Mutating an antibody Fv against a Chloroflexota dioxygenase

The target, 3-phenylpropionate/trans-cinnamate dioxygenase from Chloroflexota (possibly one domain of it), has this sequence: MTDGFKVAEVGDVEPGQMIMVEVKSEQILLANVDGEIFAVNGVCTHAGCSLYGGGLEGNLVECPCHIAVFDVKTGAAISGPAMESIESYPVRIDGKDVIVTLE

The starting antibody Fv is: VH: EVQLLESGGGLVQPGGSLRLSCAVSGITVSKHPSNWVRQAPGKGLEWIGIISRVSNTYYATWAKGRFTISRDNSKNTVYLQMNSLRAEDTAVYYCARADLESRDDWIFGLWGQGTLVTVSS VL: DIQMTQSPSSVSASVGDRVTITCQSSPSVDLYPVSWYQQKPGKAPKLLIYEASNLQSGVPSRFSGSGSGTDFTLTISSLQPEDFATYYCGGDDLLQPLYTFGGGTKVEIK

Modelled complex:
Amino acid sequence: MTDGFKVAEVGDVEPGQMIMVEVKSEQILLANVDGEIFAVNGVCTHAGCSLYGGGLEGNLVECPCHIAVFDVKTGAAISGPAMESIESYPVRIDGKDVIVTLE
Amino acid sequence: EVQLLESGGGLVQPGGSLRLSCAVSGITVSKHPSNWVRQAPGKGLEWIGIISRVSNTYYATWAKGRFTISRDNSKNTVYLQMNSLRAEDTAVYYCARADLESRDDWIFGLWGQGTLVTVSS
Amino acid sequence: DIQMTQSPSSVSASVGDRVTITCQSSPSVDLYPVSWYQQKPGKAPKLLIYEASNLQSGVPSRFSGSGSGTDFTLTISSLQPEDFATYYCGGDDLLQPLYTFGGGTKVEIK
């Protein structure tokens, strides 16, 4: 069984919204895309700004500092100035619990 | 090939309004942010603002409140709405953006030809 | 908003001369690496250099850029007749989605 951390409950993030949680000193962005919850590192790889508050459009999150765009499903950097992907974390739902596996 | 074509410039009275268009061809307009830049006669370039890939807008401090950037994806066009115009707004207005090969949207490799706005009594 | 101070505002030079143009942020805060643009009368600006030192495709190797932080330089190693133009630096703020151009440098034939 893969170890994970409960970071939220399924009702804590509505479709189209994001929340930021902290687990083991990691800033984790949880995004609800059409009812499915994804987890990525909450720190933009360009200038280190928080991705929380930058806005979510579909599966795309925009960094509020320089408008870099990331895919929350994979962590991929979609448009610059950020060039490095953000880390993506496995998510499982256990009952109402949102469980994230950290590496 | 991506091309940008500004239009809508002309003569307008002080206090008036004008909407400029930047028609984009060769790529879907929303794939990259779009910028407006102006240049008064004999003066330097002045950045006005940007509309991001996800439709957020950001402006130079002097432009806030009077200028609004928008985008119509069905027409593949970006707009600059200018209100409460003054003589100092007389300029050539350009749209600008990154070229297709750039990973950094703040590197303006593509420019339109510009459209002249004259604000005069 | 950050201002970009470009120096000199104009320069008279001869074909073959080395020309150096500087760009500095004001207040003295770090900028993301700048781009350099060339503009000829009646034409739109043309990108020459991006990320402080990288030449845009098709730009002659006599153009070079350097610098970081608050201070950036464009150099034309041997001025050619087609290089008489106005040059602008431009860059985005390190922490905000804002852009600024320098005031420009007009390179004129002596």

Residues are numbered sequentially along each chain, not by an antibody scheme. All structures and outcomes here are computed, and none has been checked by experiment.

The site combines strand residues of the target, including E57, E62 and I67, with loops bearing H46, C65, H66, G80 and P81. Heavy-chain S52, N56 and Y58 hydrogen-bond to target E62, while heavy-chain P33, I50, S52, Y58 and W106 surround target I67. CDR-H3 lies along target G80 and P81. Target H66 forms hydrogen bonds with heavy-chain W106 and the backbone of light-chain D93 and L94. Each trial mutates the current lead, initially this Fv, and is compared with it.

Trial 1 combines heavy-chain V54L with light-chain Y32F+D92E. V54 rests on target E57 and E62, Y32 packs against and hydrogen-bonds to target H46, and D92 grazes target H66. Predicted binding is essentially unchanged, so the lead stays. L54 reaches target L60 and E92 meets H66, but F32, lacking the hydroxyl, loses H46. The backbone bond from heavy-chain R103 to target G80 also goes. Gains and losses may cancel.

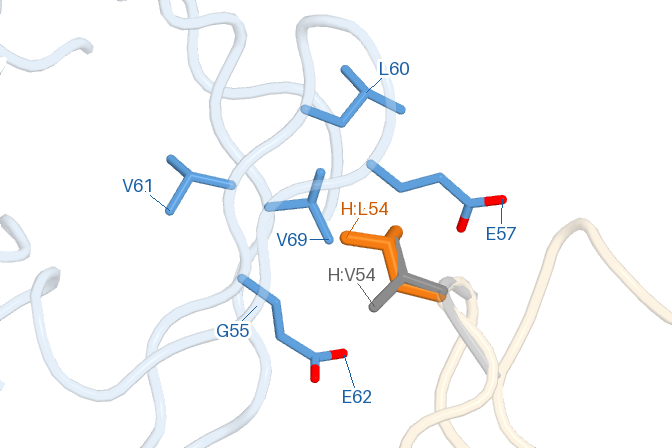
Heavy-chain V54L near target E57, L60 and E62, with the old side chain gray, the new one orange and target residues blue. Each close-up shows one of several predicted models, with close polar atoms joined by dashes; the text follows the consensus of the predictions, so the two can differ.

Trial 2 makes heavy-chain D105P, replacing a CDR-H3 aspartate that only brushes target S79 and G80. The modelled interaction gets stronger, and this variant becomes the current lead. P105 settles against target I67, G80 and P81. Its nonpolar ring probably suits this uncharged patch better than a carboxylate, and it may also stiffen the loop.

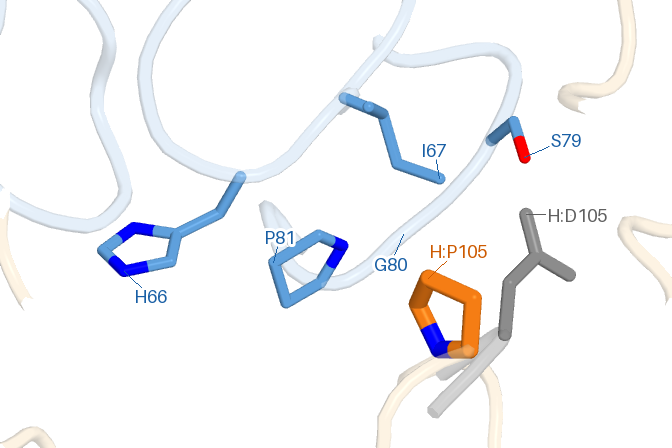
Heavy-chain D105P beside target I67, G80 and P81.

Trial 3 tests heavy-chain D104Y, where the aspartate lies against target P81. The variant comes out far behind in the prediction and is dropped. It has no reliable bound pose from which to read contacts. Aromatic rings often stack well on proline, but here the ring may be too bulky, or the loop may need aspartate to hold its shape.

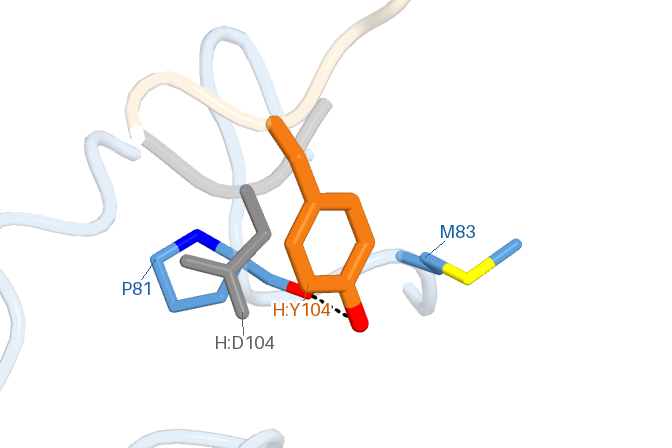
Heavy-chain D104Y with target P81 and M83.

Trial 4 introduces heavy-chain R103Q. In the current lead, the arginine makes a backbone-to-backbone hydrogen bond with target G80 and leans on target M83. The two designs come out about level in the prediction, and the lead is kept. Q103 only skims target G80, P81 and M83, and heavy-chain P105 loses touch with G80. Neither the positive charge nor that backbone bond appears essential.

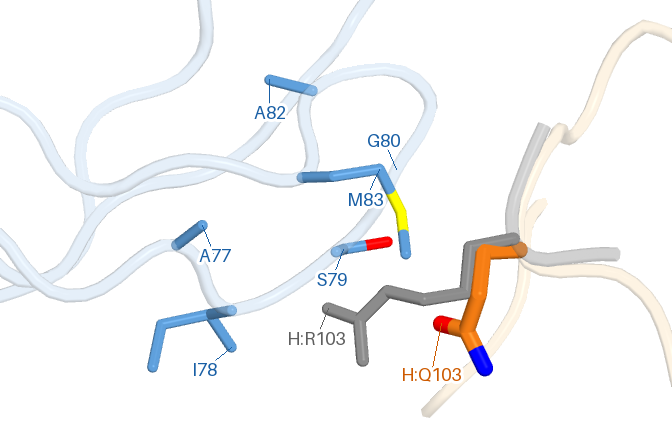
Heavy-chain R103Q near target G80 and M83.

Trial 5 makes heavy-chain P105A, removing the ring that sits on target I67, G80 and P81. This is predicted to impair binding, so proline stays. The alanine variant cannot be placed on the target with confidence. Being small and nonpolar is apparently not enough, which suggests that proline contributes through its larger surface, its backbone restraint or both.

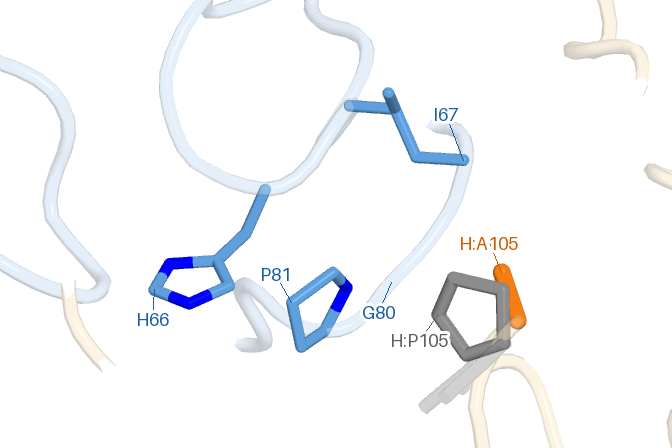
Heavy-chain P105A facing target I67, G80 and P81.

Trial 6 pairs heavy-chain P33I+D104I, at residues that contact target I67 and P81 respectively. The modelled interaction gets much weaker, and neither mutation is kept. No dependable pose emerges. Branched isoleucine could crowd either position or distort either loop. The blame cannot be divided, although D104Y already suggests that position 104 is sensitive.

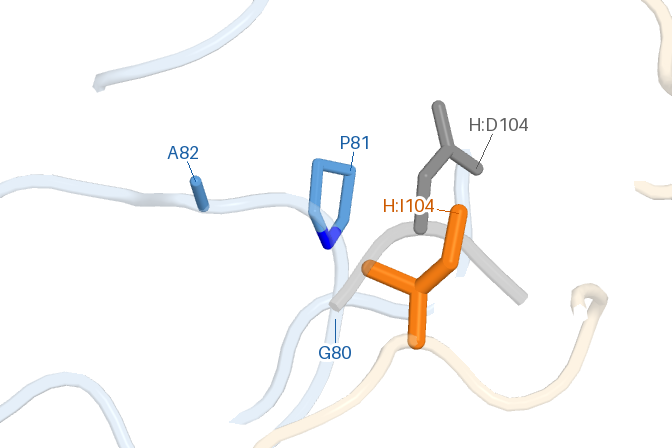
Heavy-chain D104I next to target G80, P81 and A82.

Trial 7 joins heavy-chain S34T+V54I to light-chain Y32L. S34 has no lasting target contact, V54 now touches target L60 and E62, and Y32 holds target H46 by packing and a hydrogen bond. Predicted binding is improved, and all three mutations enter the current lead. I54 spreads across target G55, E57, L60 and E62. L32 gives up the hydrogen bond but lies against both target H46 and H66, while T34 remains off the interface. Broader nonpolar packing is a plausible cause, though no single mutation can take the credit.

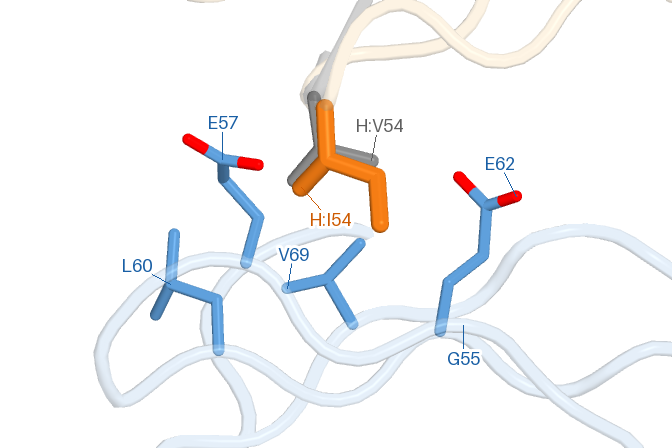
Heavy-chain V54I among target G55, E57, L60 and E62.

Trial 8 combines heavy-chain P105D with light-chain D93L. P105 covers target I67, G80 and P81, and D93 bonds to target H66 through its backbone. The variant is inferior by the score and is set aside. L93 keeps the backbone bond. D105 gains a hydrogen bond to target S79 but gives up the proline's packing, while heavy-chain S52 and W106 lose their packing on target I67 and H66 respectively. Given trial 2, losing proline is the likelier cause.

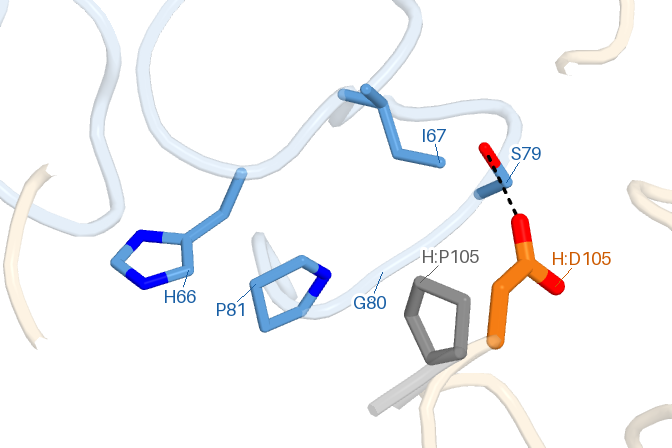
Heavy-chain P105D near target I67, S79, G80 and P81.

Trial 9 applies heavy-chain I50Y+R103L and light-chain L95W. I50 abuts target I67, R103 now hydrogen-bonds to the backbone of target A77 and G80, and L95 lightly touches target P64, C65 and H66. Predicted binding is sharply reduced, and the lead stands. The model finds no convincing pose. Tyrosine may overfill the space around I67, or tryptophan may collide with the H66 loop, but the three effects cannot be separated.

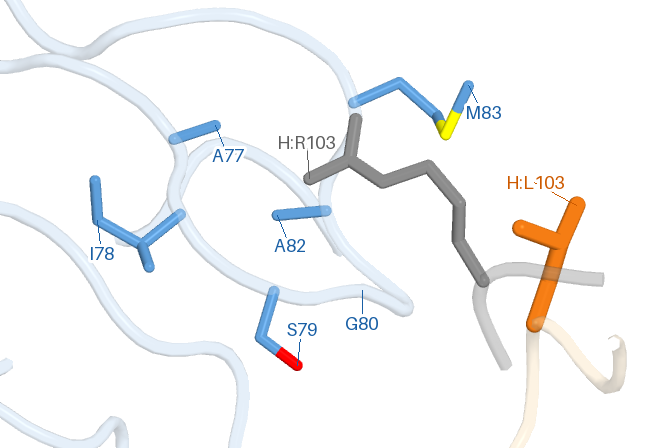
Heavy-chain R103L beside target A77, G80 and M83.

Trial 10 makes heavy-chain I54L and light-chain Q96L. I54 spans target G55, E57, L60 and E62, whereas Q96 just reaches target P64, C65 and H66. The modelled interaction is about as strong as before, and the lead is retained. L54 keeps only L60 and E62, heavy-chain N56 adds packing on E62, and L96 remains peripheral. Position 54 seems to accept either aliphatic shape.

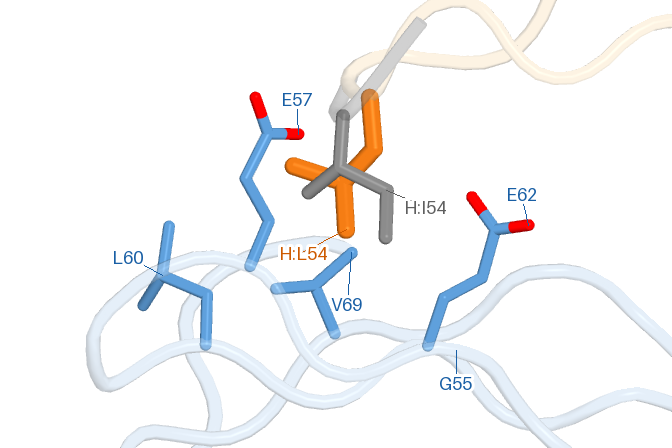
Heavy-chain I54L with target G55, E57, L60 and E62.

Trial 11 tests heavy-chain P33A+R53I+P105D. P33 contacts target I67, R53 lies on target V69 and I78, and P105 covers target I67, G80 and P81. The variant is roughly equal by the score and is not adopted. A33 scarcely reaches I67, I53 sits on V69 and S79, and D105 again hydrogen-bonds to S79. Heavy-chain W106 picks up target P81. Since aspartate is less favored than proline at 105, something probably compensates, perhaps isoleucine against the hydrophobic V69.

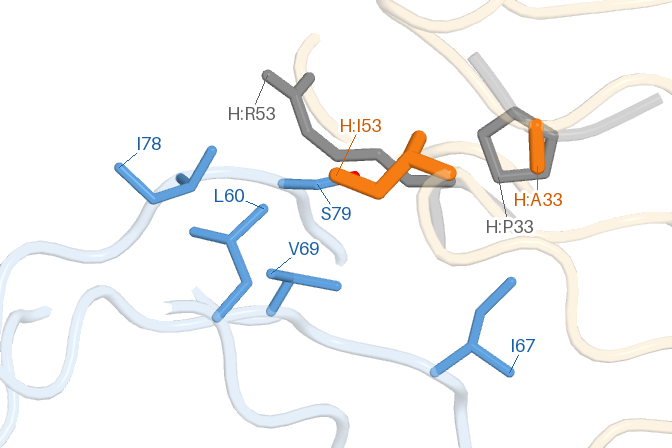
Heavy-chain R53I and P33A near target I67, V69, I78 and S79.

Trial 12 pairs heavy-chain I50L, which contacts target I67, with light-chain L95N, at the fringe of target P64, C65 and H66. Predicted binding hardly moves, so the lead remains. L50 still meets I67, and N95 is as marginal as the leucine was. Heavy-chain R53 gains a hydrogen bond to target S79, while heavy-chain S52 loses its packing on I67. Both mutated positions appear to tolerate a replacement of similar size.

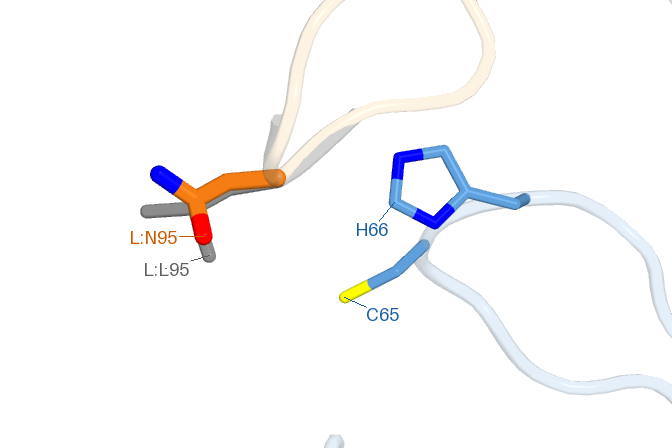
Light-chain L95N beside target C65 and H66.

Trial 13 brings together heavy-chain R103K+P105D and light-chain D92G. R103 bonds to the backbone of target A77 and G80, P105 rests on target I67, G80 and P81, and D92 brushes target H66. The variant comes out behind in the prediction and is discarded. K103 keeps the G80 bond and meets target M83 but loses A77. D105 makes only glancing contact, and G92 makes none that lasts. Lost proline packing is again a likely contributor.

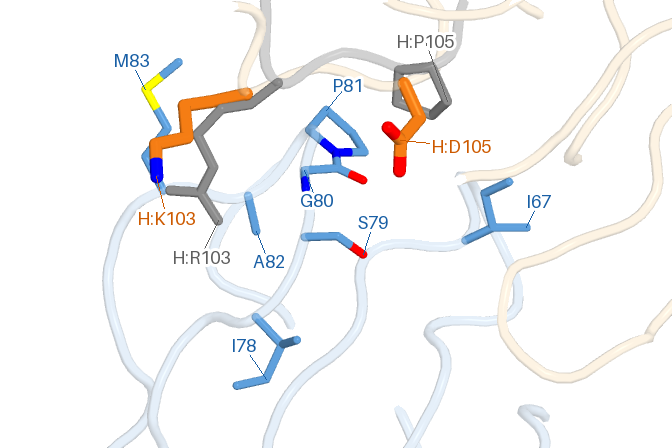
Heavy-chain R103K and P105D along target I67, S79, G80, P81 and M83.

Trial 14 makes heavy-chain I50V+S52K and light-chain D93Y. I50 and S52 both touch target I67, S52 hydrogen-bonds to target E62, and the backbone of D93 bonds to target H66. The set is predicted to impair binding severely, and none of it is carried forward. No trustworthy pose is obtained. Lysine near a glutamate might seem attractive, but it may not fit where a short serine makes the bond. The other two mutations could also be responsible.

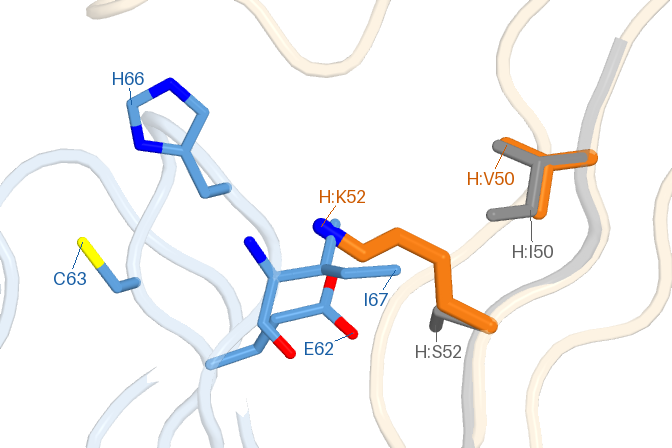
Heavy-chain S52K and I50V, overlaid on the earlier design's pose, near target E62, H66 and I67.

Trial 15 introduces heavy-chain R53I+R103P. R53 lies against target V69 and I78, and R103 bonds to the backbone of target A77 and G80. The modelled interaction gets much stronger, and the pair enters the current lead. I53 packs against target V69 and S79. P103 loses the A77 bond but rests on target M83 and keeps the G80 bond, presumably through its carbonyl, since proline has no backbone NH. Two flexible, charged side chains give way to compact nonpolar ones on largely hydrophobic patches, and another proline may further preorganize CDR-H3. Their separate contributions are unknown.

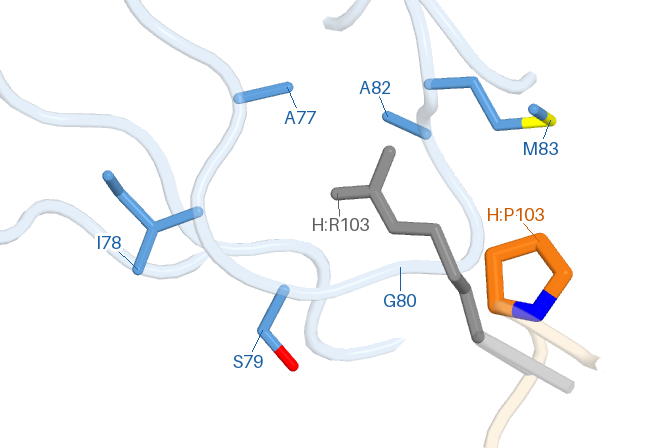
Heavy-chain R103P beside target A77, G80 and M83.

This last variant is the best overall, with a confidently modelled interface and predicted binding far above that of the starting Fv. It carries heavy-chain S34T+R53I+V54I+R103P+D105P and light-chain Y32L: VH: EVQLLESGGGLVQPGGSLRLSCAVSGITVSKHPTNWVRQAPGKGLEWIGIISIISNTYYATWAKGRFTISRDNSKNTVYLQMNSLRAEDTAVYYCARADLESPDPWIFGLWGQGTLVTVSS VL: DIQMTQSPSSVSASVGDRVTITCQSSPSVDLLPVSWYQQKPGKAPKLLIYEASNLQSGVPSRFSGSGSGTDFTLTISSLQPEDFATYYCGGDDLLQPLYTFGGGTKVEIK

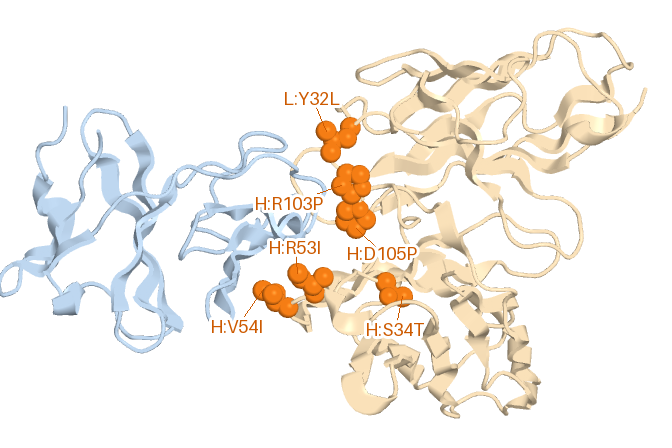
The final complex, with the target pale blue, the binder pale orange and side chains that differ from the start as orange spheres.

For this target, the predictions favor compact nonpolar packing around a preserved set of hydrogen bonds. Target E62 is met by the neutral hydrogen-bond donors heavy-chain S52, N56 and Y58, and target H66 by heavy-chain W106 and the backbone of light-chain 93 and 94. Target I67 suits close-fitting neighbors, including isoleucine or leucine at heavy-chain 50. Along target G80, P81 and M83, the favored heavy-chain run is P103, D104 and P105, with the clearest single-mutation evidence for P105. Aliphatic side chains suit heavy-chain 53 against target V69, heavy-chain 54 against target L60, and light-chain 32 against target H66, although these were only tested alongside other mutations.

The predictions argue against tyrosine at heavy-chain 104 and alanine or aspartate at 105. Combinations that put isoleucine at heavy-chain 33 and 104, or larger side chains at heavy-chain 50 or 52 and light-chain 93 or 95, also fare poorly, so added bulk at these positions is best approached with caution.